The starting design was a nanobody modelled against a bacterial cytidine deaminase, with its binding loops spread across a helix and a neighbouring strand.

Target sequence: MNDGIFKKEWLTEVLEAQSRAYTPYSNFNVGALLITEDDEYIYGANIENAAYPASICAERTALVSAYANNKKKFKAIVIVTDAPGPASPCGVCRQVMKELCHDEMPVYLTSKTGEVIKRTVDDLLPLGFSGKDMD

Starting nanobody: QVQLVESGGGLVQAGGTLKLSCAASGSISNINVMAWYRQAPGKQRELVASITSRDYTIYADSVKGRFTISKDNAENTLYLRMNSLKPEDTAVYYCKASVRRGIVYRHYWGQGTQVTVSS

Here is the predicted structure of the unmutated complex.
């Protein structure tokens, strides 16, 4: 598995995912590309709601659709935003990744100009709440 | 299953023009992103140009203004028109497509076509 190696072709795919965003309130588009263990892509994009707490981030759209379709093993996620450089996920999306992804899974934070920063799920939410805390 | 077949490569003198084609066949009703990549001997494969389902295009800096990506949806064919060719453009050129299968996208590569630019 090439879990620690970013592939440049992922940039074109995550930009396609970003184009699917629904952002009438912020006009700030986020795309997510979830890479399964079988090297398949699942797209995510943020979907805003007038009731702001009902909005769903790009990472979460990808992960929940993957789970609903019985795709539960991932080797990476790639995130792009309209920010001028790589931007980190919000706290809700960090918690969703902590629940559904392996702690060491790469999270690639990218920009439209091609900058890439590598983190892991654990880097983004250290000491995060998990099912282990409920035992 | 999707097959991608590149054609149009060859030997050309510097400053010349080539047009590459990539014909897609098989289960192609849901082609999404298509792209050209190239690999020179001893180098990593690099993006040359890509085109999304909504015709948004991306070019490598090294080819901007010289190369044009386009597609013909009726013929399921991707093109790369290469003008002002330089010896540095010498490489095997590969076509790539992503294709939707339910909620996942699978990606396919062609076998490549050699482009050689003489000085």
């Amino acid at each position: 598995m090439n879990d620690g190696i970013f592939k440049k072709e992922w940039l074109t795919e995550v930009l396609e995912a970003q184009s699917r965003a629904y952002t009438p309130y912020s006009n700030f588009n986020v795309g997510a590309l979830l890479i399964t263990e079988d090297d398949e892509y699942i797209y995510g994009a943020n979907i805003e709601n007038a009731a702001y707490p009902a909005s769903i981030c790009a990472e979460r759209t990808a992960l929940v659709s993957a789970y609903a379709n019985n795709k539960k093993k991932f080797k990476a996620i790639v995130i792009v935003t309209d920010a001028p450089g790589p931007a980190s996920p919000c706290g809700v999306c960090r918690q969703v990744m902590k629940e559904l992804c392996h702690d060491e899974m790469p999270v690639y934070l990218t920009s439209k100009t091609g900058e890439v920063i590598k983190r892991t799920v654990d880097d983004l939410l250290p000491l995060g709440f998990s099912g282990k805390d409920m035992d | 299953q999707v097959q991608l077949v590149e054609s149009g490569g060859g030997l050309v003198q510097a400053g010349g023009t080539l047009k590459l084609s990539c014909a897609a066949s098989g289960s192609i009703s849901n082609i999404n992103v298509m792209a050209w990549y190239r690999q020179a001997p001893g180098k990593q494969r690099e993006l040359v140009a890509s085109i999304t389902s909504r015709d948004y295009t991306i070019y490598a800096d090294s080819v901007k203004g010289r190369f044009t990506i386009s597609k013909d949806n009726a013929e399921n064919t991707l093109y790369l028109r290469m003008n002002s060719l330089k010896p540095e453009d010498t490489a095997v050129y590969y076509c790539k497509a992503s294709v939707r299968r339910g909620i996942v996208y699978r990606h396919y590569w062609g076998q490549g076509t050699q482009v050689t630019v003489s000085s």

Numbering runs sequentially along each chain, without an antibody scheme. All structures here, and every gain, loss or lack of effect, are computational estimates rather than measurements.

On the helix, the nanobody's Asn32, Ser53 and Ser98 hydrogen bonded to the target's Arg20, Glu16 and Glu13 respectively, while Val33 sat between those glutamates. CDR3 followed the target's strand from Glu40 to Tyr43. Each mutant was compared with the parent sequence, meaning the best design up to that point.

Tyr105Val, in CDR3, was predicted to be beneficial. The tyrosine had hydrogen bonded to the target's Arg20. Valine gave that up but kept the backbone pairing with Tyr41 and the contacts with the Tyr41 and Tyr43 side chains. Its branched shape suits a strand and may have let the nanobody settle differently: CDR2 gained backbone hydrogen bonds to the target's Lys8 and Glu16, though some contacts elsewhere were lost and the nanobody's Arg100 came close to Arg20. This became the parent sequence.

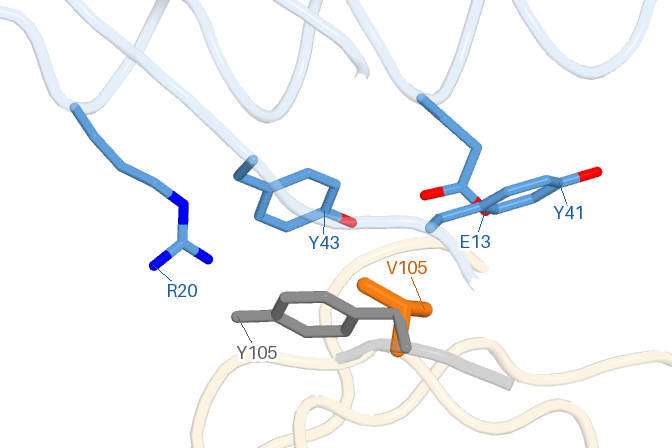
Tyr105Val near the target's Arg20, Tyr41 and Tyr43, with the old side chain gray, the new one orange and target residues blue. The close-ups each come from a single predicted structure, whose polar contacts are dashed; some don't hold up in repeat predictions, and the text doesn't count them.

Ser50Lys with Ile51Val, both in CDR2, was predicted to be strongly deleterious. Ser50 had hydrogen bonded to the target's Thr12, which Ile51 only grazed. The mutant could not be placed reliably on the target. A long lysine might not fit where serine met the helix, but the valine's effect was not separated out.

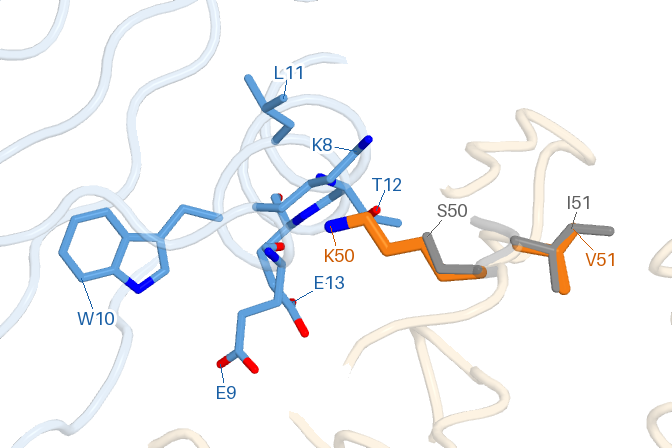
Ser50Lys and Ile51Val laid onto the parent's pose, beside the target's Lys8 through Glu13.

The CDR1 pair Asn32Trp and Val33Ile also came out as strongly deleterious in the prediction. Isoleucine kept valine's contacts with the target's Thr12, Glu13 and Glu16. Tryptophan lay against Arg20 but lost asparagine's hydrogen bond to it, and the nanobody's Val105 lost its side-chain contact with Tyr41. The missing bond or the added bulk could have been responsible.

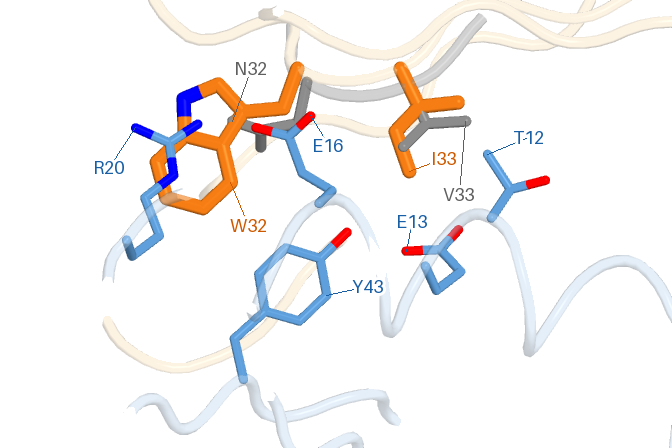
Asn32Trp and Val33Ile with the target's Thr12, Glu13, Glu16, Arg20 and Tyr43.

Combining Val104Asp and Val105Trp in CDR3 was predicted to be highly deleterious, and no dependable binding mode emerged. In the parent, Val104 rested against the target's Glu40, Ile42 and Lys71. Aspartate would put a negative charge beside Glu40 and remove a hydrophobic partner for Ile42, while tryptophan might crowd the pairing with Tyr41.

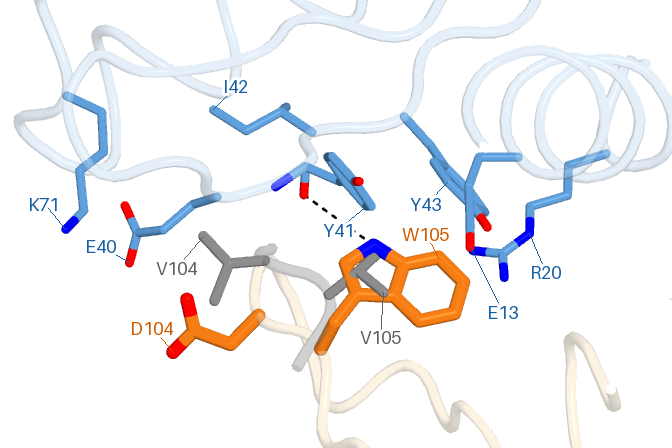
Val104Asp and Val105Trp by the target's strand from Glu40 to Tyr43, with Arg20 and Lys71.

For Asn32Leu with Tyr56Trp, the predicted effect was severely deleterious. Leucine still touched the target's Glu16 and Tyr43 but could not hydrogen bond to Arg20. Position 56, in CDR2, only brushed Lys112 with either ring. Nanobody contacts with Lys8 and Leu11 also disappeared, suggesting a shift along the helix that could not be assigned to either mutation.

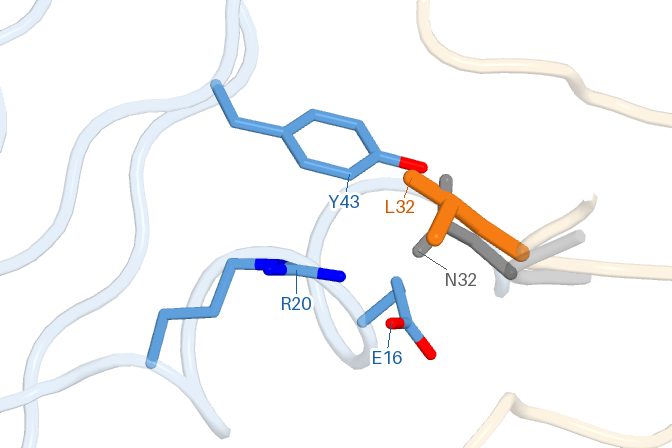
Asn32Leu among the target's Glu16, Arg20 and Tyr43.

Asn32Leu paired with Val33Glu was likewise predicted to be strongly deleterious, leaving no trustworthy model of the complex. Besides removing the group that bonded to the target's Arg20, this pair would place a carboxylate between Glu13 and Glu16, where repulsion seems likely.

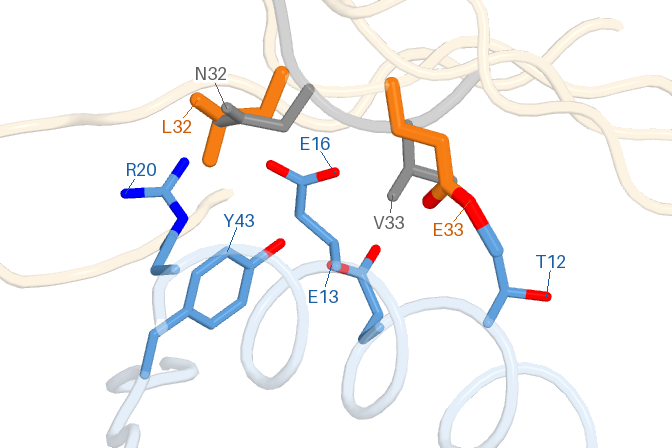
Asn32Leu and Val33Glu with the target's Thr12, Glu13, Glu16, Arg20 and Tyr43.

Ser50Asn plus Ser98Gly was predicted to be deleterious. Asparagine preserved the hydrogen bond to the target's Thr12, whereas glycine lost serine's bond to Glu13. The nanobody's His107 picked up a bond to Glu13, but Val105 lost its side-chain contact with Tyr41. The contacts pointed more toward the glycine, although neither mutation was tried alone.

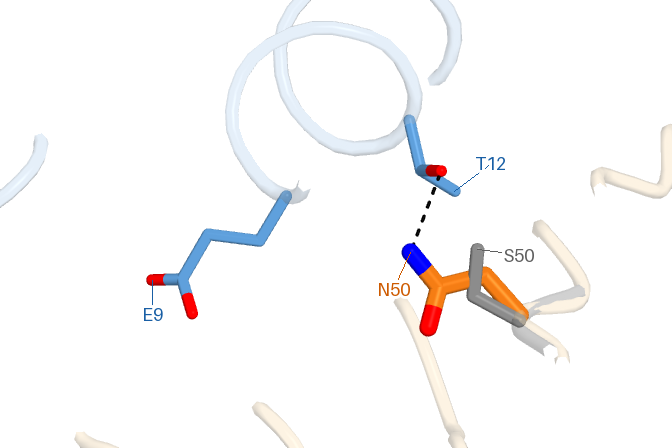
Ser50Asn next to the target's Glu9 and Thr12.

On its own, Tyr56Ile was predicted to be neutral. A glancing contact with the target's Lys112 gave way to an equally faint one with Leu15, so neither side chain appeared to contribute much at this edge. The parent sequence kept its tyrosine.

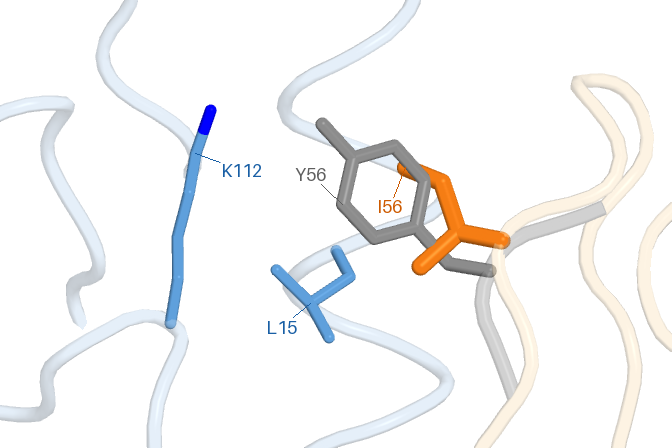
Tyr56Ile with the target's Leu15 and Lys112.

Shrinking two side chains through Val33Ala and Ser53Gly was predicted to be very deleterious. Val33 had lain against the target's Thr12, Glu13 and Glu16, and Ser53 had held Glu16 through both side-chain and backbone hydrogen bonds. The mutant's placement was uncertain, perhaps because trimming both removed too much of the grip on the helix.

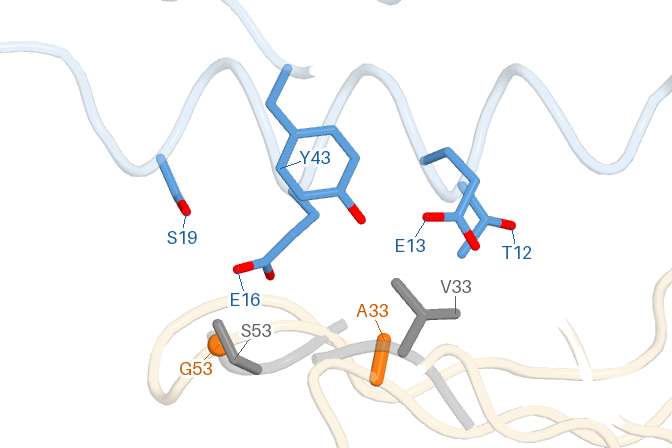
Val33Ala and Ser53Gly near the target's Thr12, Glu13, Glu16 and Ser19.

With Ile103Trp and His107Phe in CDR3, the prediction was again strongly deleterious. Tryptophan kept isoleucine's contacts with the target's Ile42 and Asn69, added a hydrogen bond to Asn69 and reached Lys71, which the nanobody's Val104 no longer touched. Phenylalanine met Tyr41 as histidine had. These contacts did not explain so large a drop.

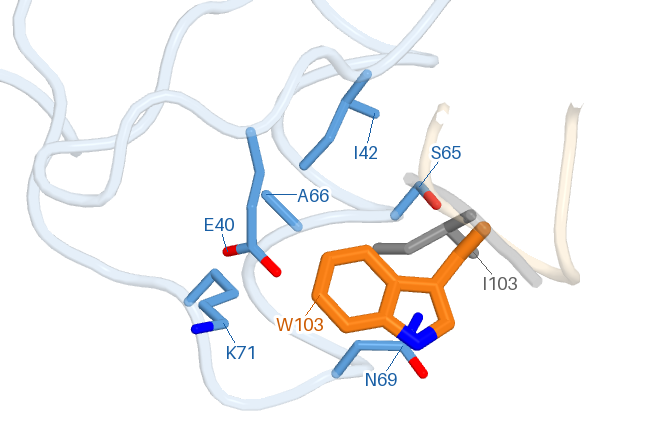
Ile103Trp among the target's Ile42, Asn69 and Lys71.

Val33Arg together with Ser53Asn was predicted to be highly deleterious, and the model gave no convincing placement. Arginine might seem a good match for the target's Glu13 and Glu16, but it would need far more room than valine. The asparagine simultaneously replaced the serine bonded to Glu16, so the arginine could not be judged separately.

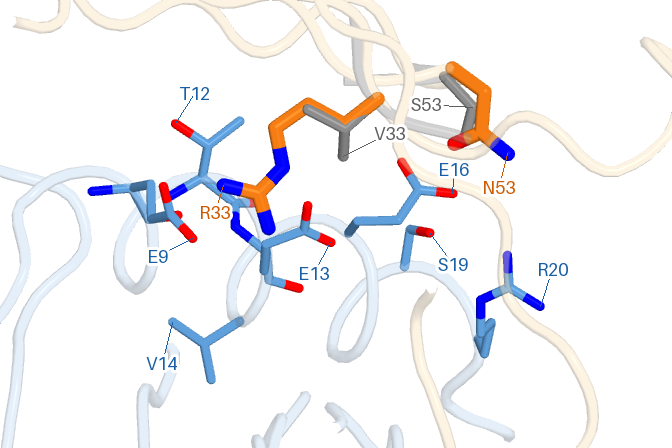
Val33Arg and Ser53Asn laid onto the parent's pose, near the target's Glu13, Glu16 and Ser19.

The single mutation Ser53Leu was predicted to be strongly deleterious, with the complex again left unresolved. Leucine has no hydroxyl to offer the target's Glu16, and its bulk might also keep the CDR2 backbone from bonding there.

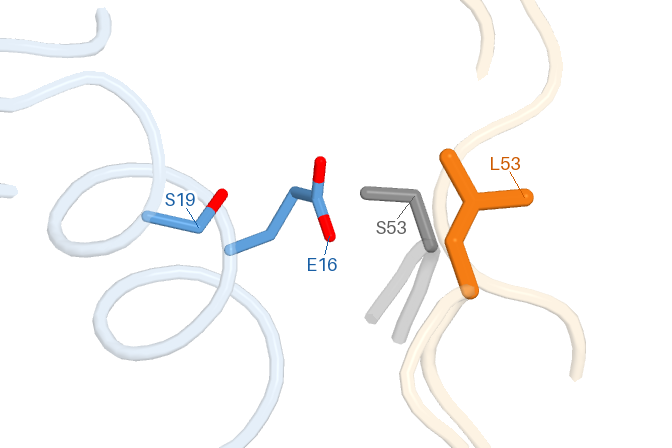
Ser53Leu beside the target's Glu16 and Ser19.

Ser53Asn alone was also severely deleterious in the prediction. Although asparagine can donate hydrogen bonds, it made only marginal contact with the target's Glu16 and kept neither of serine's bonds. Polarity was evidently not enough, and the site seemed to need serine's short reach as well. This mutation could by itself account for the result with Val33Arg.

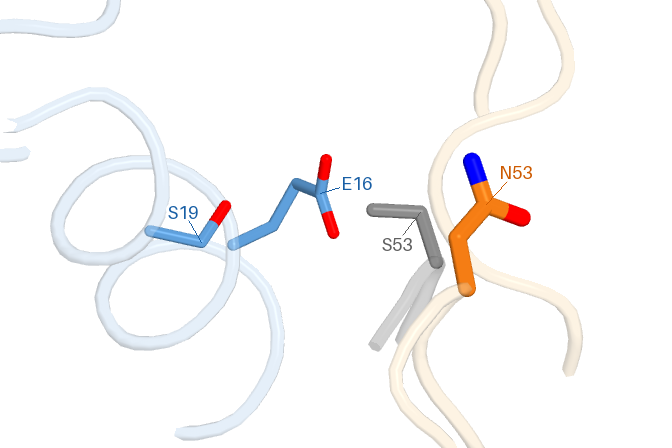
Ser53Asn beside the target's Glu16 and Ser19.

Arg100Leu with Val104Leu, both in CDR3, was predicted to be beneficial. Arg100 had sat near the target's like-charged Arg20, and leucine removed that pairing while resting against Tyr43. Leu104 kept valine's contacts with Glu40, Ile42 and Lys71, though the nanobody's Arg106 lost its salt bridge to Glu40. Relief of repulsion was a plausible cause, but the mutations were only tested together. Both entered the parent sequence.

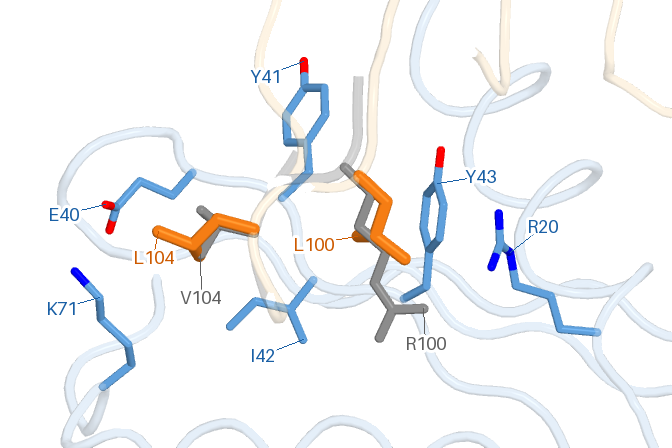
Arg100Leu and Val104Leu with the target's Arg20, Glu40, Ile42, Tyr43 and Lys71.

The predicted effect of Ile58Val plus Leu104Ile was neutral. In CDR2, valine kept contact with the target's Thr12 but let go of Leu11 and Leu15. Ile104 held Glu40 and Ile42 but no longer reached Lys71. Those outer contacts appeared dispensable, and the parent sequence stayed as it was.

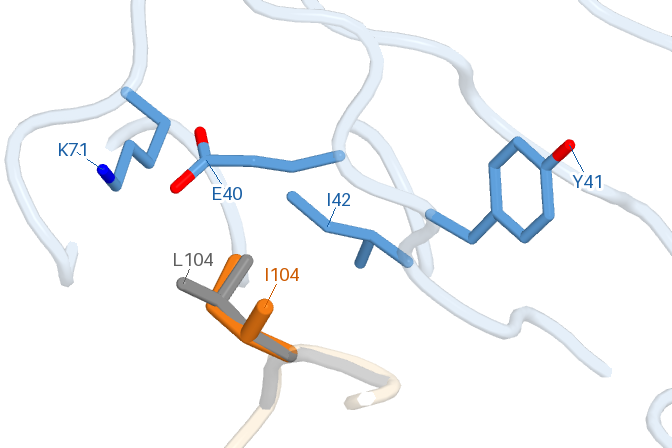
Leu104Ile against the target's Glu40, Ile42 and Lys71.

Tyr56Glu with Ile58Val was predicted to be beneficial. Tyr56, which in this parent leaned on the target's Leu15, became a glutamate forming a salt bridge with Lys112. Val58 traded Leu11 and Leu15 for Lys8 while keeping Thr12. Since Ile58Val had already appeared in a neutral pair, the salt bridge was the likelier source of the gain, though it was not isolated. Both mutations were carried forward.

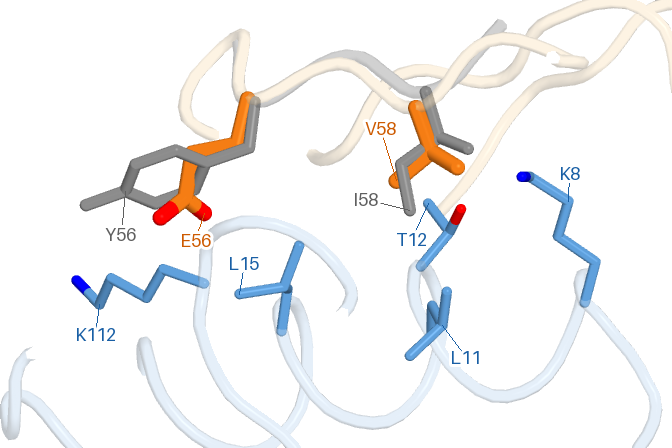
Tyr56Glu and Ile58Val with the target's Lys8, Leu11, Thr12, Leu15 and Lys112.

Asn32Ser combined with Ile51Tyr was predicted to be deleterious. Serine hydrogen bonded to the target's Tyr43 instead of Arg20, and Tyr51 made no consistent target contact where isoleucine had skimmed Thr12. Losing the Arg20 bond fitted the other position 32 mutants, but all of them carried a second mutation.

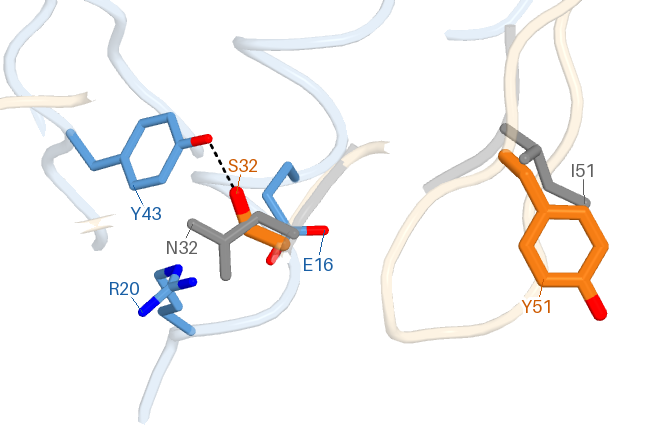
Asn32Ser and Ile51Tyr, with the target's Glu16, Arg20 and Tyr43.

The best design overall carried Tyr56Glu, Ile58Val, Arg100Leu, Val104Leu and Tyr105Val. It was predicted to be a large improvement on the start, with a confidently modelled interface.

Final nanobody: QVQLVESGGGLVQAGGTLKLSCAASGSISNINVMAWYRQAPGKQRELVASITSRDETVYADSVKGRFTISKDNAENTLYLRMNSLKPEDTAVYYCKASVLRGILVRHYWGQGTQVTVSS

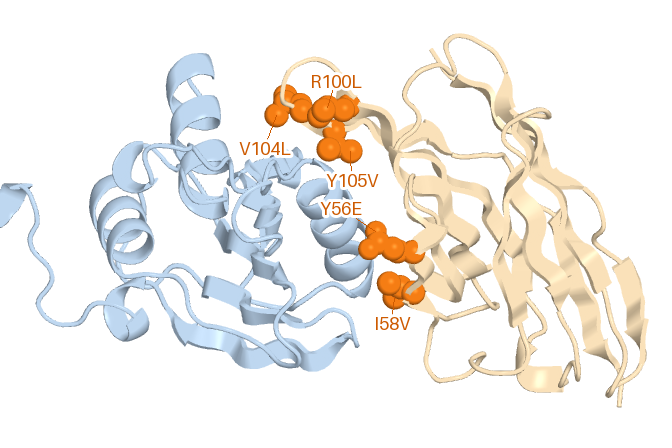
The final complex, with the target pale blue, the nanobody pale orange and side chains that differ from the start as orange spheres.

Against the target's helix, the predictions favored compact side chains with well-placed hydrogen bonds. The clearest case was Ser53 facing Glu16, where both a polar and a hydrophobic replacement fared badly. Paired mutations also supported keeping Asn32 for Arg20, Val33 between Glu13 and Glu16, Ser50 for Thr12 and Ser98 for Glu13.

Along the target's strand, the predictions favored aliphatic CDR3 residues: valine at 105 pairing with the Tyr41 backbone, leucine at 100 against Tyr43, isoleucine at 103, and leucine or isoleucine at 104 over Ile42. Around the edge, they favored opposite charges, with the nanobody's Glu56, Asp61 and Lys96 meeting the target's Lys112, Lys8 and Glu9 respectively. The changes they argued against, mostly on evidence from pairs, were tryptophans at 32, 103 or 105, long or charged residues pressed against the helix, glycine in place of a bonding serine, and like charges next to the target's Arg20, Glu40 or helix glutamates.